# Substitutions in a minibinder against a maltose/galactoside acetyltransferase domain-containing protein

The binder covers a target surface built mostly from loops, where aromatic rings, methionine and prolines lie among exposed backbone groups and a few charges. The target is a maltose/galactoside acetyltransferase domain-containing protein, and the 63-residue binder meets it with two helices.

Target sequence: MKTEREKMIAGEPYNPKDPELVSGMKAVRDKITTFNHSAHGDSATRKKMLDDIFGTCGPDCYIEPPLSVDYGFNIHLGRNVYANFNCVFLDCAPITIGDDTMFGPNVQVYTASHPLDAVQRCSGVEFAKPITIGKMCWIGGGAILCPGITIGDRAVVAAGAVVTKDVPADVLVGGNPAKLIKHIPPPTNQAAQ

Starting binder: SSEAEDQLIMIMAGELYRRYKHMGRSVRAFRRYFKYVFGEEHEYLFYKFLDENNISLDDNSND

Folding the sequences together gives this model.
Amino acid sequence: MKTEREKMIAGEPYNPKDPELVSGMKAVRDKITTFNHSAHGDSATRKKMLDDIFGTCGPDCYIEPPLSVDYGFNIHLGRNVYANFNCVFLDCAPITIGDDTMFGPNVQVYTASHPLDAVQRCSGVEFAKPITIGKMCWIGGGAILCPGITIGDRAVVAAGAVVTKDVPADVLVGGNPAKLIKHIPPPTNQAAQ
Amino acid sequence: SSEAEDQLIMIMAGELYRRYKHMGRSVRAFRRYFKYVFGEEHEYLFYKFLDENNISLDDNSND
């Protein structure tokens, strides 16, 4: 028989009031509070806090507080991930963020949802689908990323976009719901100057 | 492009500049990536952003 944690990770309906799940959220809450009150300019200390909060946090990651998460342990950052103020990572399912990806302020990454059926929704059942964000992405400030999407490498999500479907690599998308604006040319081999 | 698109691109230029400053990257590297994402047709907005924020293309310090 699957536990509620196993159901959540598998993307099946689960009870968010399960004691193990509630305990997991409480465990990270104090760590987030400490991070959000940390001193400006002490990036080494902040990085150590993020190492303790996230499931994986690669080198050179930098996040401006405040930060909001559900569990923390389902968030996996590669190398050199940057996030500006007020980002929300609701990690009821895995959130995976590739190397060198940057977030503007107020980006909202939502892995959790509720059933469309009103009776089932009112029972308190939730489900979650993972979100995967590739390498070298730019997620514009105020964007909302919906459950279960994949954002391809080097994609750019315009500020304020609501992303409801997968985004291919090397495109700019925008709007609500987000749609293709343009294709971005493949990167050259030229060194950045 | 419309005024709304220009304003959106200008907002994103601010986000990008802050990231490039954090990385210690040059304003010229910021220009290169801006052009890569938004295209040559929007390069005038890059220079508008520099002007409005008193940033020189060669400037790594204003003091």

All structures and binding outcomes here come from computation, not experiment. Each mutant is made from, and compared with, the best design so far. Substituted positions always belong to the binder.

## Glutamate 15 to methionine

Glu15, in the first helix, packs against target Pro105 and Gly140 and hydrogen-bonds to Trp138 and the Gly141 backbone. Under this substitution, predicted affinity falls sharply. No reliable pose emerges, plausibly because methionine cannot replace the carboxylate's hydrogen bonds.

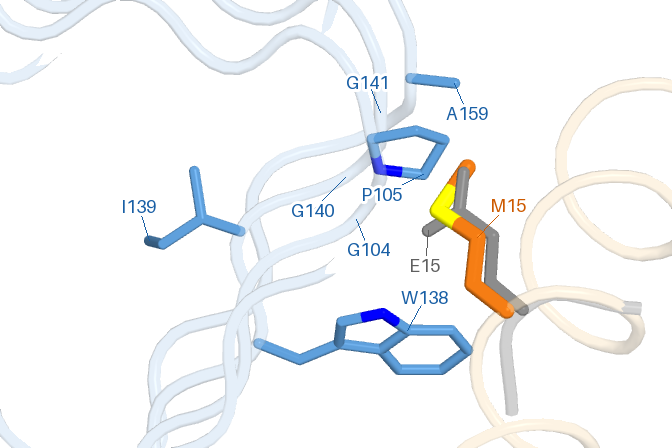
Glutamate 15 to methionine near target Trp138 and Gly141, with the old side chain gray, the new one orange and target residues blue. Here and below, any dashes link polar atoms that lie close in one sampled model; some don't hold up in repeat predictions, and the text doesn't count them.

## Arginine 25 to lysine

Arg25, in a loop, only grazes target Ala192 and Gln193. In silico, the mutant's affinity is on par with the best design so far. Lysine makes no lasting contact, suggesting that this position contributes little. Arginine stays.

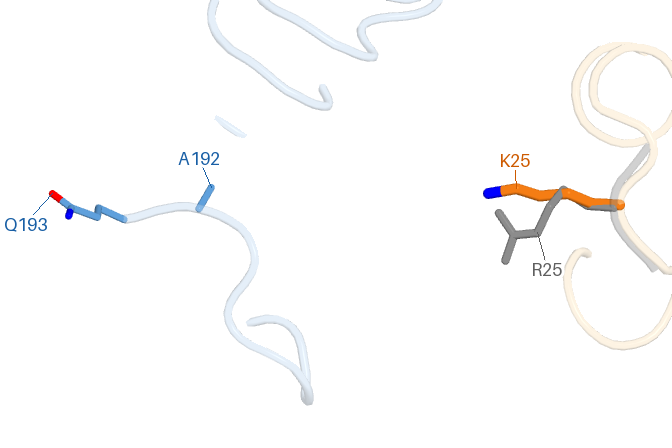
Arginine 25 to lysine near target Ala192 and Gln193.

## Arginine 19 to aspartate

Arg19, in the first helix, hydrogen-bonds to target Asn80 and lies against Tyr82 and Met102. All told, the mutant is predicted to bind more weakly. Its placement is uncertain, but a short, charged side chain probably covers this greasy patch poorly.

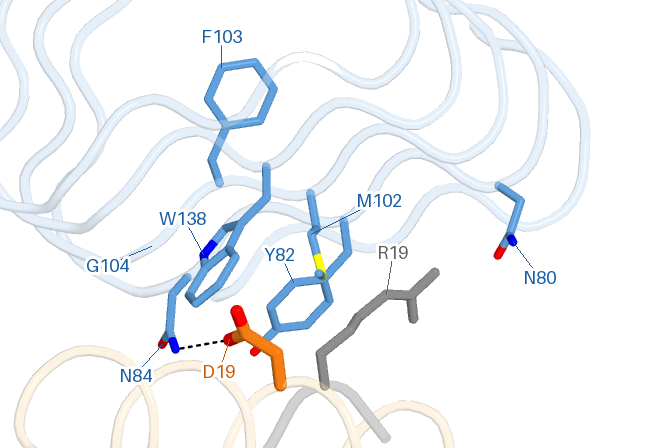
Arginine 19 to aspartate near target Asn80, Tyr82 and Met102.

## Arginine 19 to lysine and phenylalanine 38 to leucine

Arg19 covers target Tyr82 and Met102, while Phe38, in the second helix, touches target Trp138 and bonds through its backbone to Lys182. With both substitutions installed, the binder is expected to be far inferior. No dependable pose results. Each substitution removes a flat group that may aid packing, and either could be responsible.

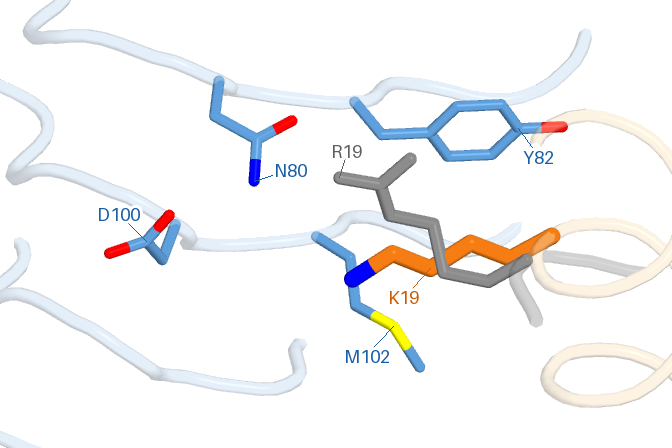
Arginine 19 to lysine near target Asn80, Tyr82 and Met102.

## Methionine 12 to phenylalanine

Met12, in the first helix, rests against target Trp138 and Ala158. The mutant probably binds much worse, according to the model. It has no convincing pose; a rigid ring may not fit where flexible methionine does.

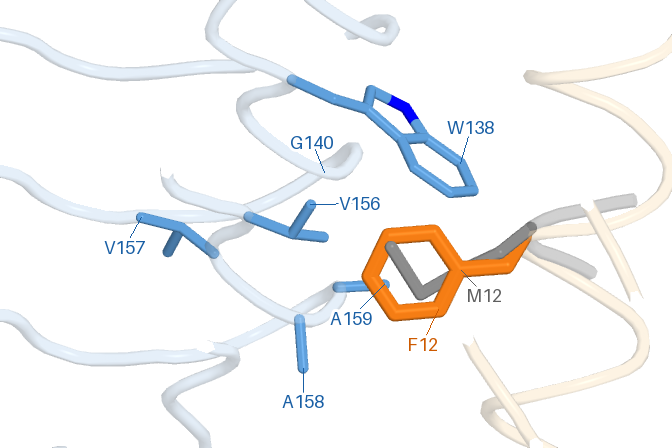
Methionine 12 to phenylalanine near target Trp138 and Ala158.

## Glutamate 15 to phenylalanine and phenylalanine 38 to methionine

Glu15 hydrogen-bonds to target Trp138 and Gly141, and Phe38 packs on the same tryptophan. Under these substitutions, computed affinity drops steeply. The complex cannot be modelled reliably. Losing the carboxylate is a likely cause, though the change at 38 may contribute.

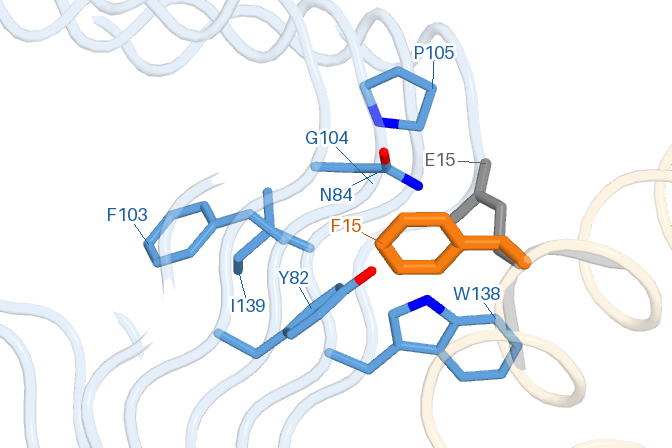
Glutamate 15 to phenylalanine, laid onto the earlier design's pose, near target Pro105 and Trp138.

## Tyrosine 36 to arginine

Tyr36, in the second helix, lies against target Ile184 and Pro187. In silico, affinity improves, and this mutant becomes the best design so far. Arg36 packs on target Pro185 and Pro187. A flexible chain may follow this proline-rich stretch better than a ring, although the contacts alone do not explain the gain.

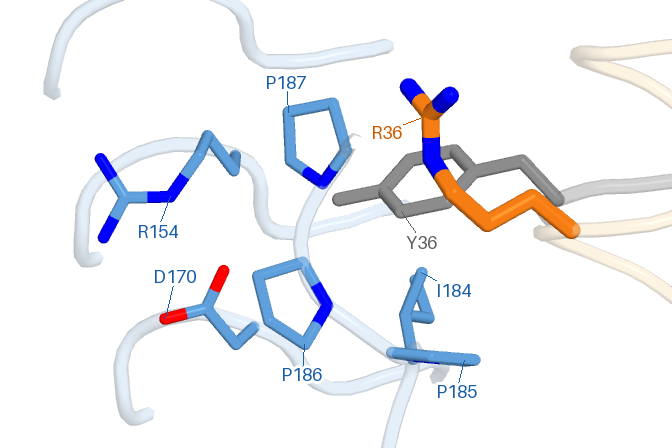
Tyrosine 36 to arginine near target Ile184, Pro185 and Pro187.

## Glutamate 15 to aspartate

Glu15 reaches both target Trp138 and the Gly141 backbone. All told, the mutant is predicted to bind far more weakly. Asp15 keeps the Gly141 bond and touches Gly104 and Pro105, but loses the bond to Trp138. Hydrogen bonds from binder Arg19 to target Asn80 and binder Val37 to target Lys182 also disappear. Charge alone seems insufficient: aspartate is one methylene shorter.

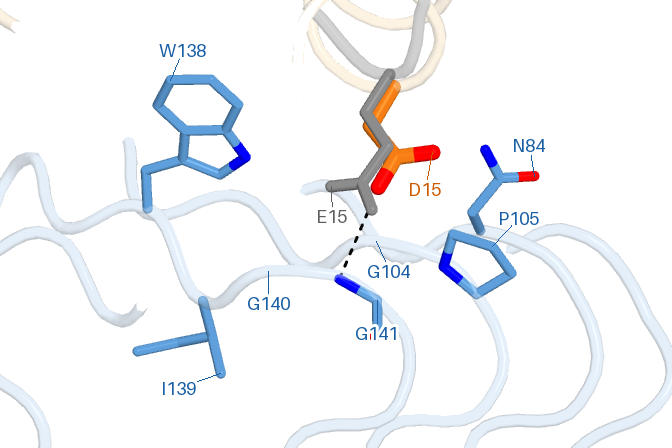
Glutamate 15 to aspartate near target Trp138 and Gly141.

## Methionine 12 to tryptophan and histidine 22 to leucine

Met12 now touches target Trp138, Ala158 and Ala159, while His22, further along the helix, meets target Tyr62 and Tyr82. With this pair installed, the binder is expected to be much poorer. No trustworthy pose is found. Crowding at 12 would agree with the phenylalanine result, but the histidine's loss may also matter.

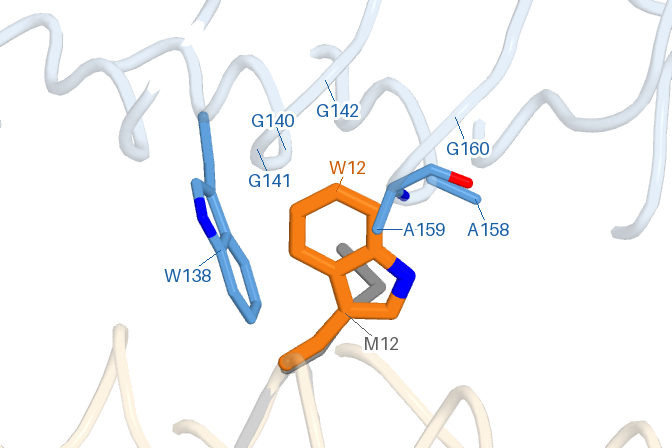
Methionine 12 to tryptophan, laid onto the earlier design's pose, near target Trp138, Ala158 and Ala159.

## Tyrosine 33 to aspartate and arginine 36 to tryptophan

In the second helix, Tyr33 packs against target Trp138, and Arg36 against target Pro185 and Pro187. The model suggests that this mutant binds far worse. Its pose is unresolved. Placing a charge beside the target's tryptophan, adding bulk beside its prolines, or both could be the cause.

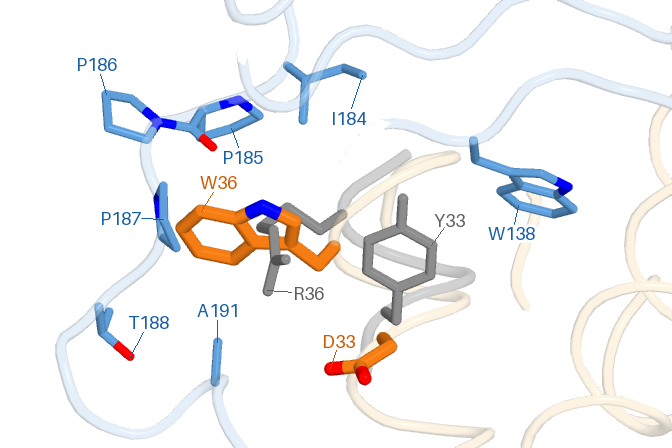
Tyrosine 33 to aspartate and arginine 36 to tryptophan near target Trp138, Pro185 and Pro187.

## Arginine 19 to tyrosine and arginine 36 to glutamine

Arg19 contacts target Asn80, Tyr82 and Met102, and Arg36 the two prolines. Under these substitutions, predicted affinity rises greatly, and both are carried forward. Tyr19 packs on target Tyr82 and Met102 without the Asn80 bond. Gln36 touches target Ile184 and Pro187 and hydrogen-bonds to the Pro185 backbone. A ring plausibly suits the first patch and an amide the exposed backbone, but the credit cannot be divided.

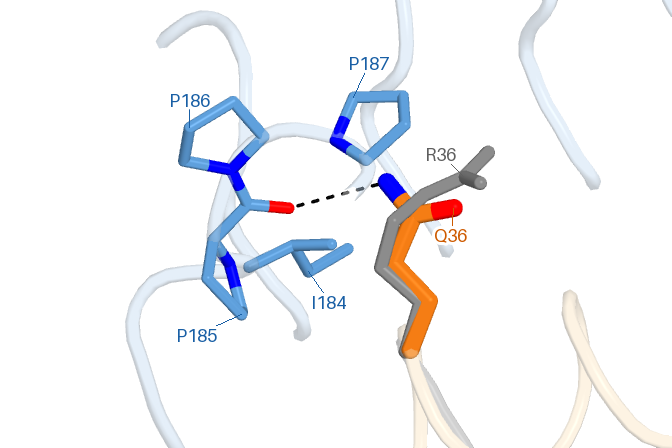
Arginine 36 to glutamine near target Ile184, Pro185 and Pro187.

## Glutamate 15 to methionine, with Tyr19 and Gln36

Glu15 still bonds to target Trp138 and Gly141 in this background. In silico, affinity declines sharply from that of the best design so far. Met15 touches only target Pro105, supporting the inference that nonpolar packing cannot replace those bonds.

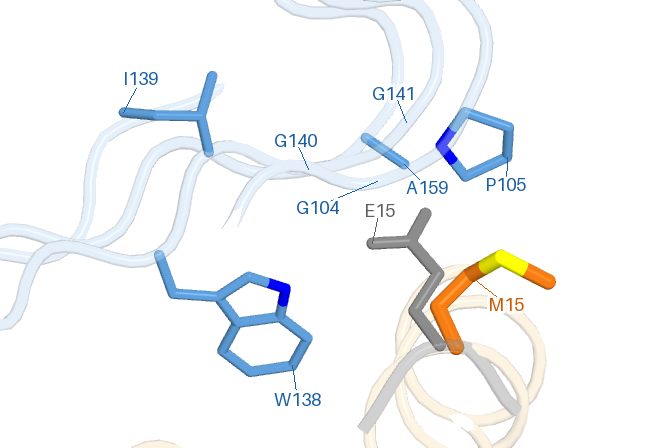
Glutamate 15 to methionine near target Pro105, Trp138 and Gly141.

## Arginine 18 to aspartate and glycine 39 to leucine

Arg18, in the first helix, forms a salt bridge with target Glu64 and packs on Phe85; Gly39, in a loop, brushes target Lys182. All told, the mutant is predicted to bind more weakly.

Asp18 merely skims target Tyr82 and Asn84, while Leu39 packs on target Lys182 and Pro185. That lysine gains bonds to binder Glu41 and the Phe38 backbone but loses its bond to Val37, and binder Leu16 leaves target Met102. Reversing the charge near Glu64 may outweigh the gains, though neither substitution is tested alone.

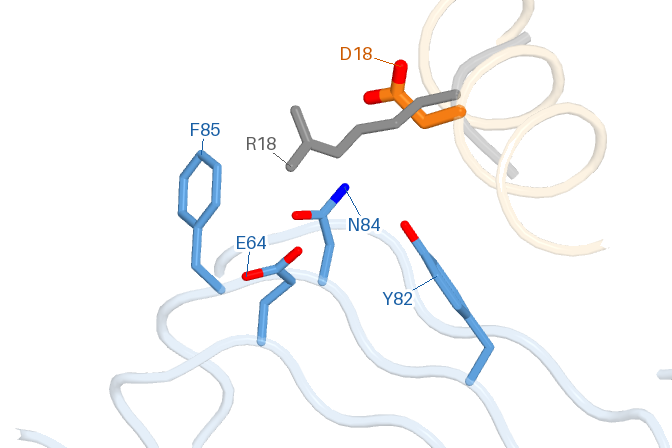
Arginine 18 to aspartate near target Glu64 and Phe85.

## Leucine 16 to valine

Leu16, in the first helix, spans target Met102 and Trp138. With valine installed, the binder is expected to be inferior. Val16 reaches only the tryptophan, although binder Glu15 gains contact with target Gly104. Valine's shorter reach and lower helix propensity are both plausible causes.

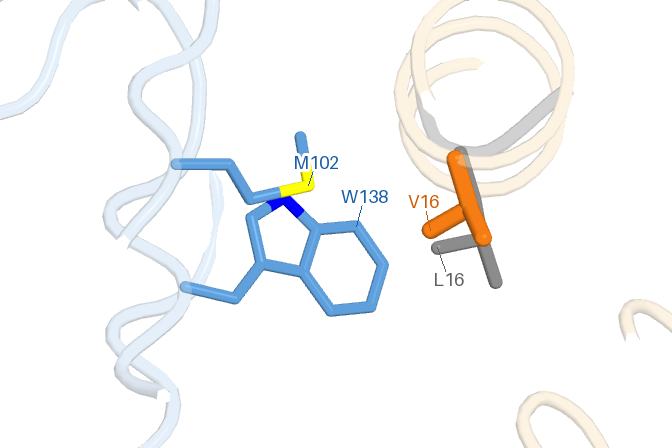
Leucine 16 to valine near target Met102 and Trp138.

## Glutamate 15 to phenylalanine

Glu15 sits against target Pro105 and Gly140, bonded to Trp138 and Gly141. By prediction, this single mutant probably binds much worse. Phe15 retains only the Pro105 contact. Like methionine, it apparently leaves the target's hydrogen-bond donors without a partner.

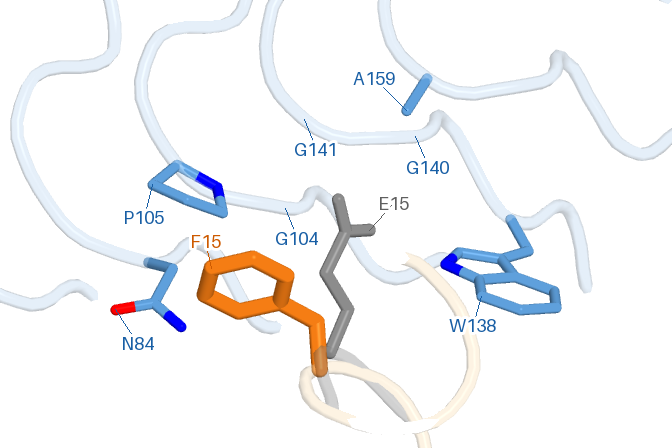
Glutamate 15 to phenylalanine near target Pro105, Trp138 and Gly141.

## Methionine 23 to asparagine and arginine 32 to tyrosine

Met23, in the first helix, grazes target Asn80; Arg32, in the second, now has no persistent target contact. Under these substitutions, computed affinity goes down. Asn23 remains marginal, Tyr32 hydrogen-bonds to target Thr188 and touches Ala191, and binder Gln36 loses target Ile184. That loss may contribute, but the contacts offer no clear explanation.

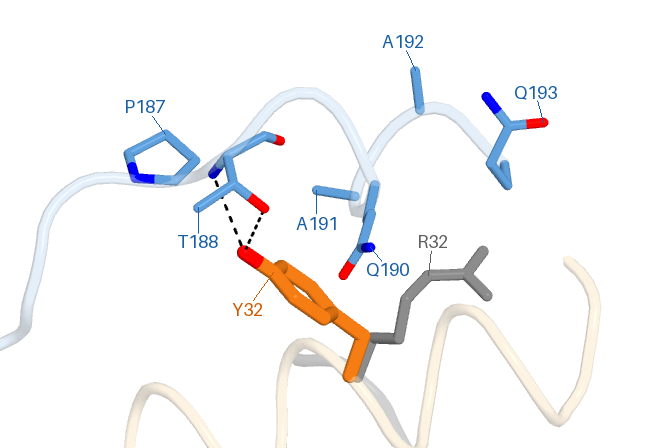
Arginine 32 to tyrosine near target Thr188 and Ala191.

## Tyrosine 19 to lysine and arginine 32 to tyrosine

Tyr19 covers target Tyr82 and Met102, while Arg32 has no steady partner. In silico, affinity falls far below that of the best design so far. Lys19 touches the same residues as the tyrosine, and Tyr32 packs on target Gln190 and Ala191. The drop exceeds that of the previous Tyr32 mutant, hinting that lysine covers the patch less well than a ring.

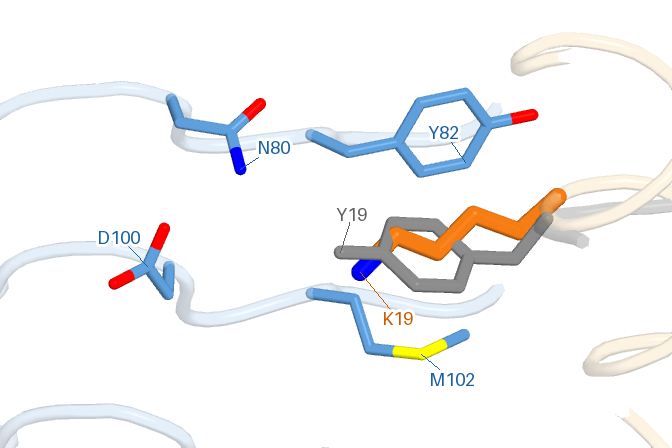
Tyrosine 19 to lysine near target Tyr82 and Met102.

## Leucine 8 to isoleucine and valine 37 to glycine

Leu8, in the first helix, touches target Ala159. Val37, in the second, packs on target Val156 and bonds through its backbone to Lys182. All told, the mutant is predicted to bind far more weakly. No credible pose emerges. Glycine removes packing and may loosen the helix, but isoleucine's branching could also contribute.

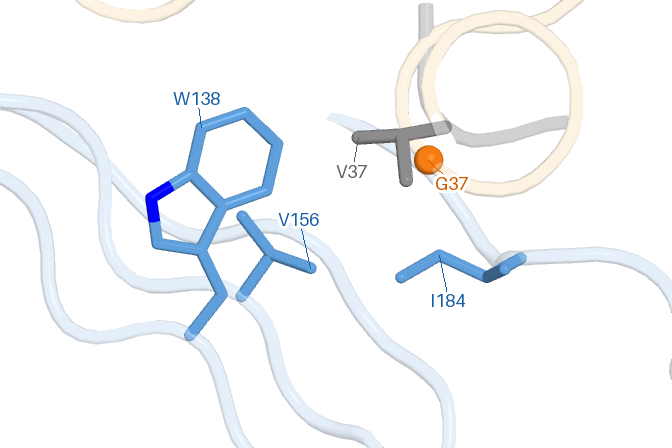
Valine 37 to glycine near target Val156 and Ile184.

## What the target wants from a binder

The best design overall carries tyrosine 19 and glutamine 36. It has a confidently modelled interface and is predicted to bind far better than the start.

Final binder: SSEAEDQLIMIMAGELYRYYKHMGRSVRAFRRYFKQVFGEEHEYLFYKFLDENNISLDDNSND

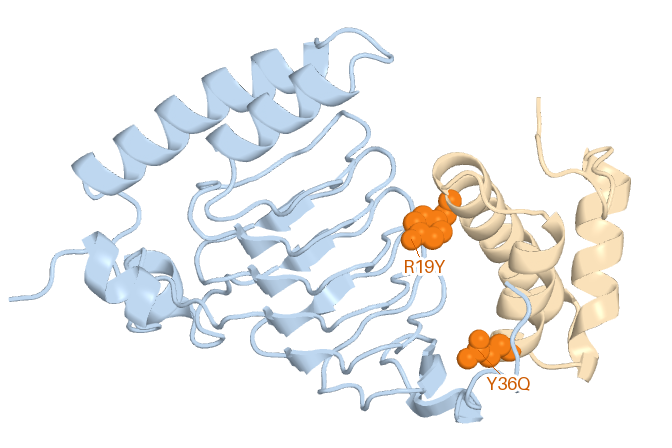
The final complex, with the target pale blue, the binder pale orange and side chains that differ from the start as orange spheres.

The predictions favor a binder organized around target Trp138. Binder Met12, Leu16, Tyr33 and Phe38 pack against it, while Glu15 hydrogen-bonds to it and to the target's Gly141 backbone. Position 15 appears to need both glutamate's carboxylate and its length, position 12 a flexible nonpolar chain, and position 16 leucine's reach.

Around this center, the favored design places an aromatic ring at 19 against target Tyr82 and Met102, an amide at 36 beside the target's Pro185 backbone, and a positive charge at 18 facing target Glu64. It also keeps Leu8, His22 and Val37 against the target. Evidence for these choices comes largely from paired substitutions and is less certain.

The predictions argue against replacing Glu15, putting large rings at 12, shortening 16, or placing aspartate and probably lysine at 19. New contacts at the edge, from positions 32 and 39, bring no predicted gain in the combinations tried.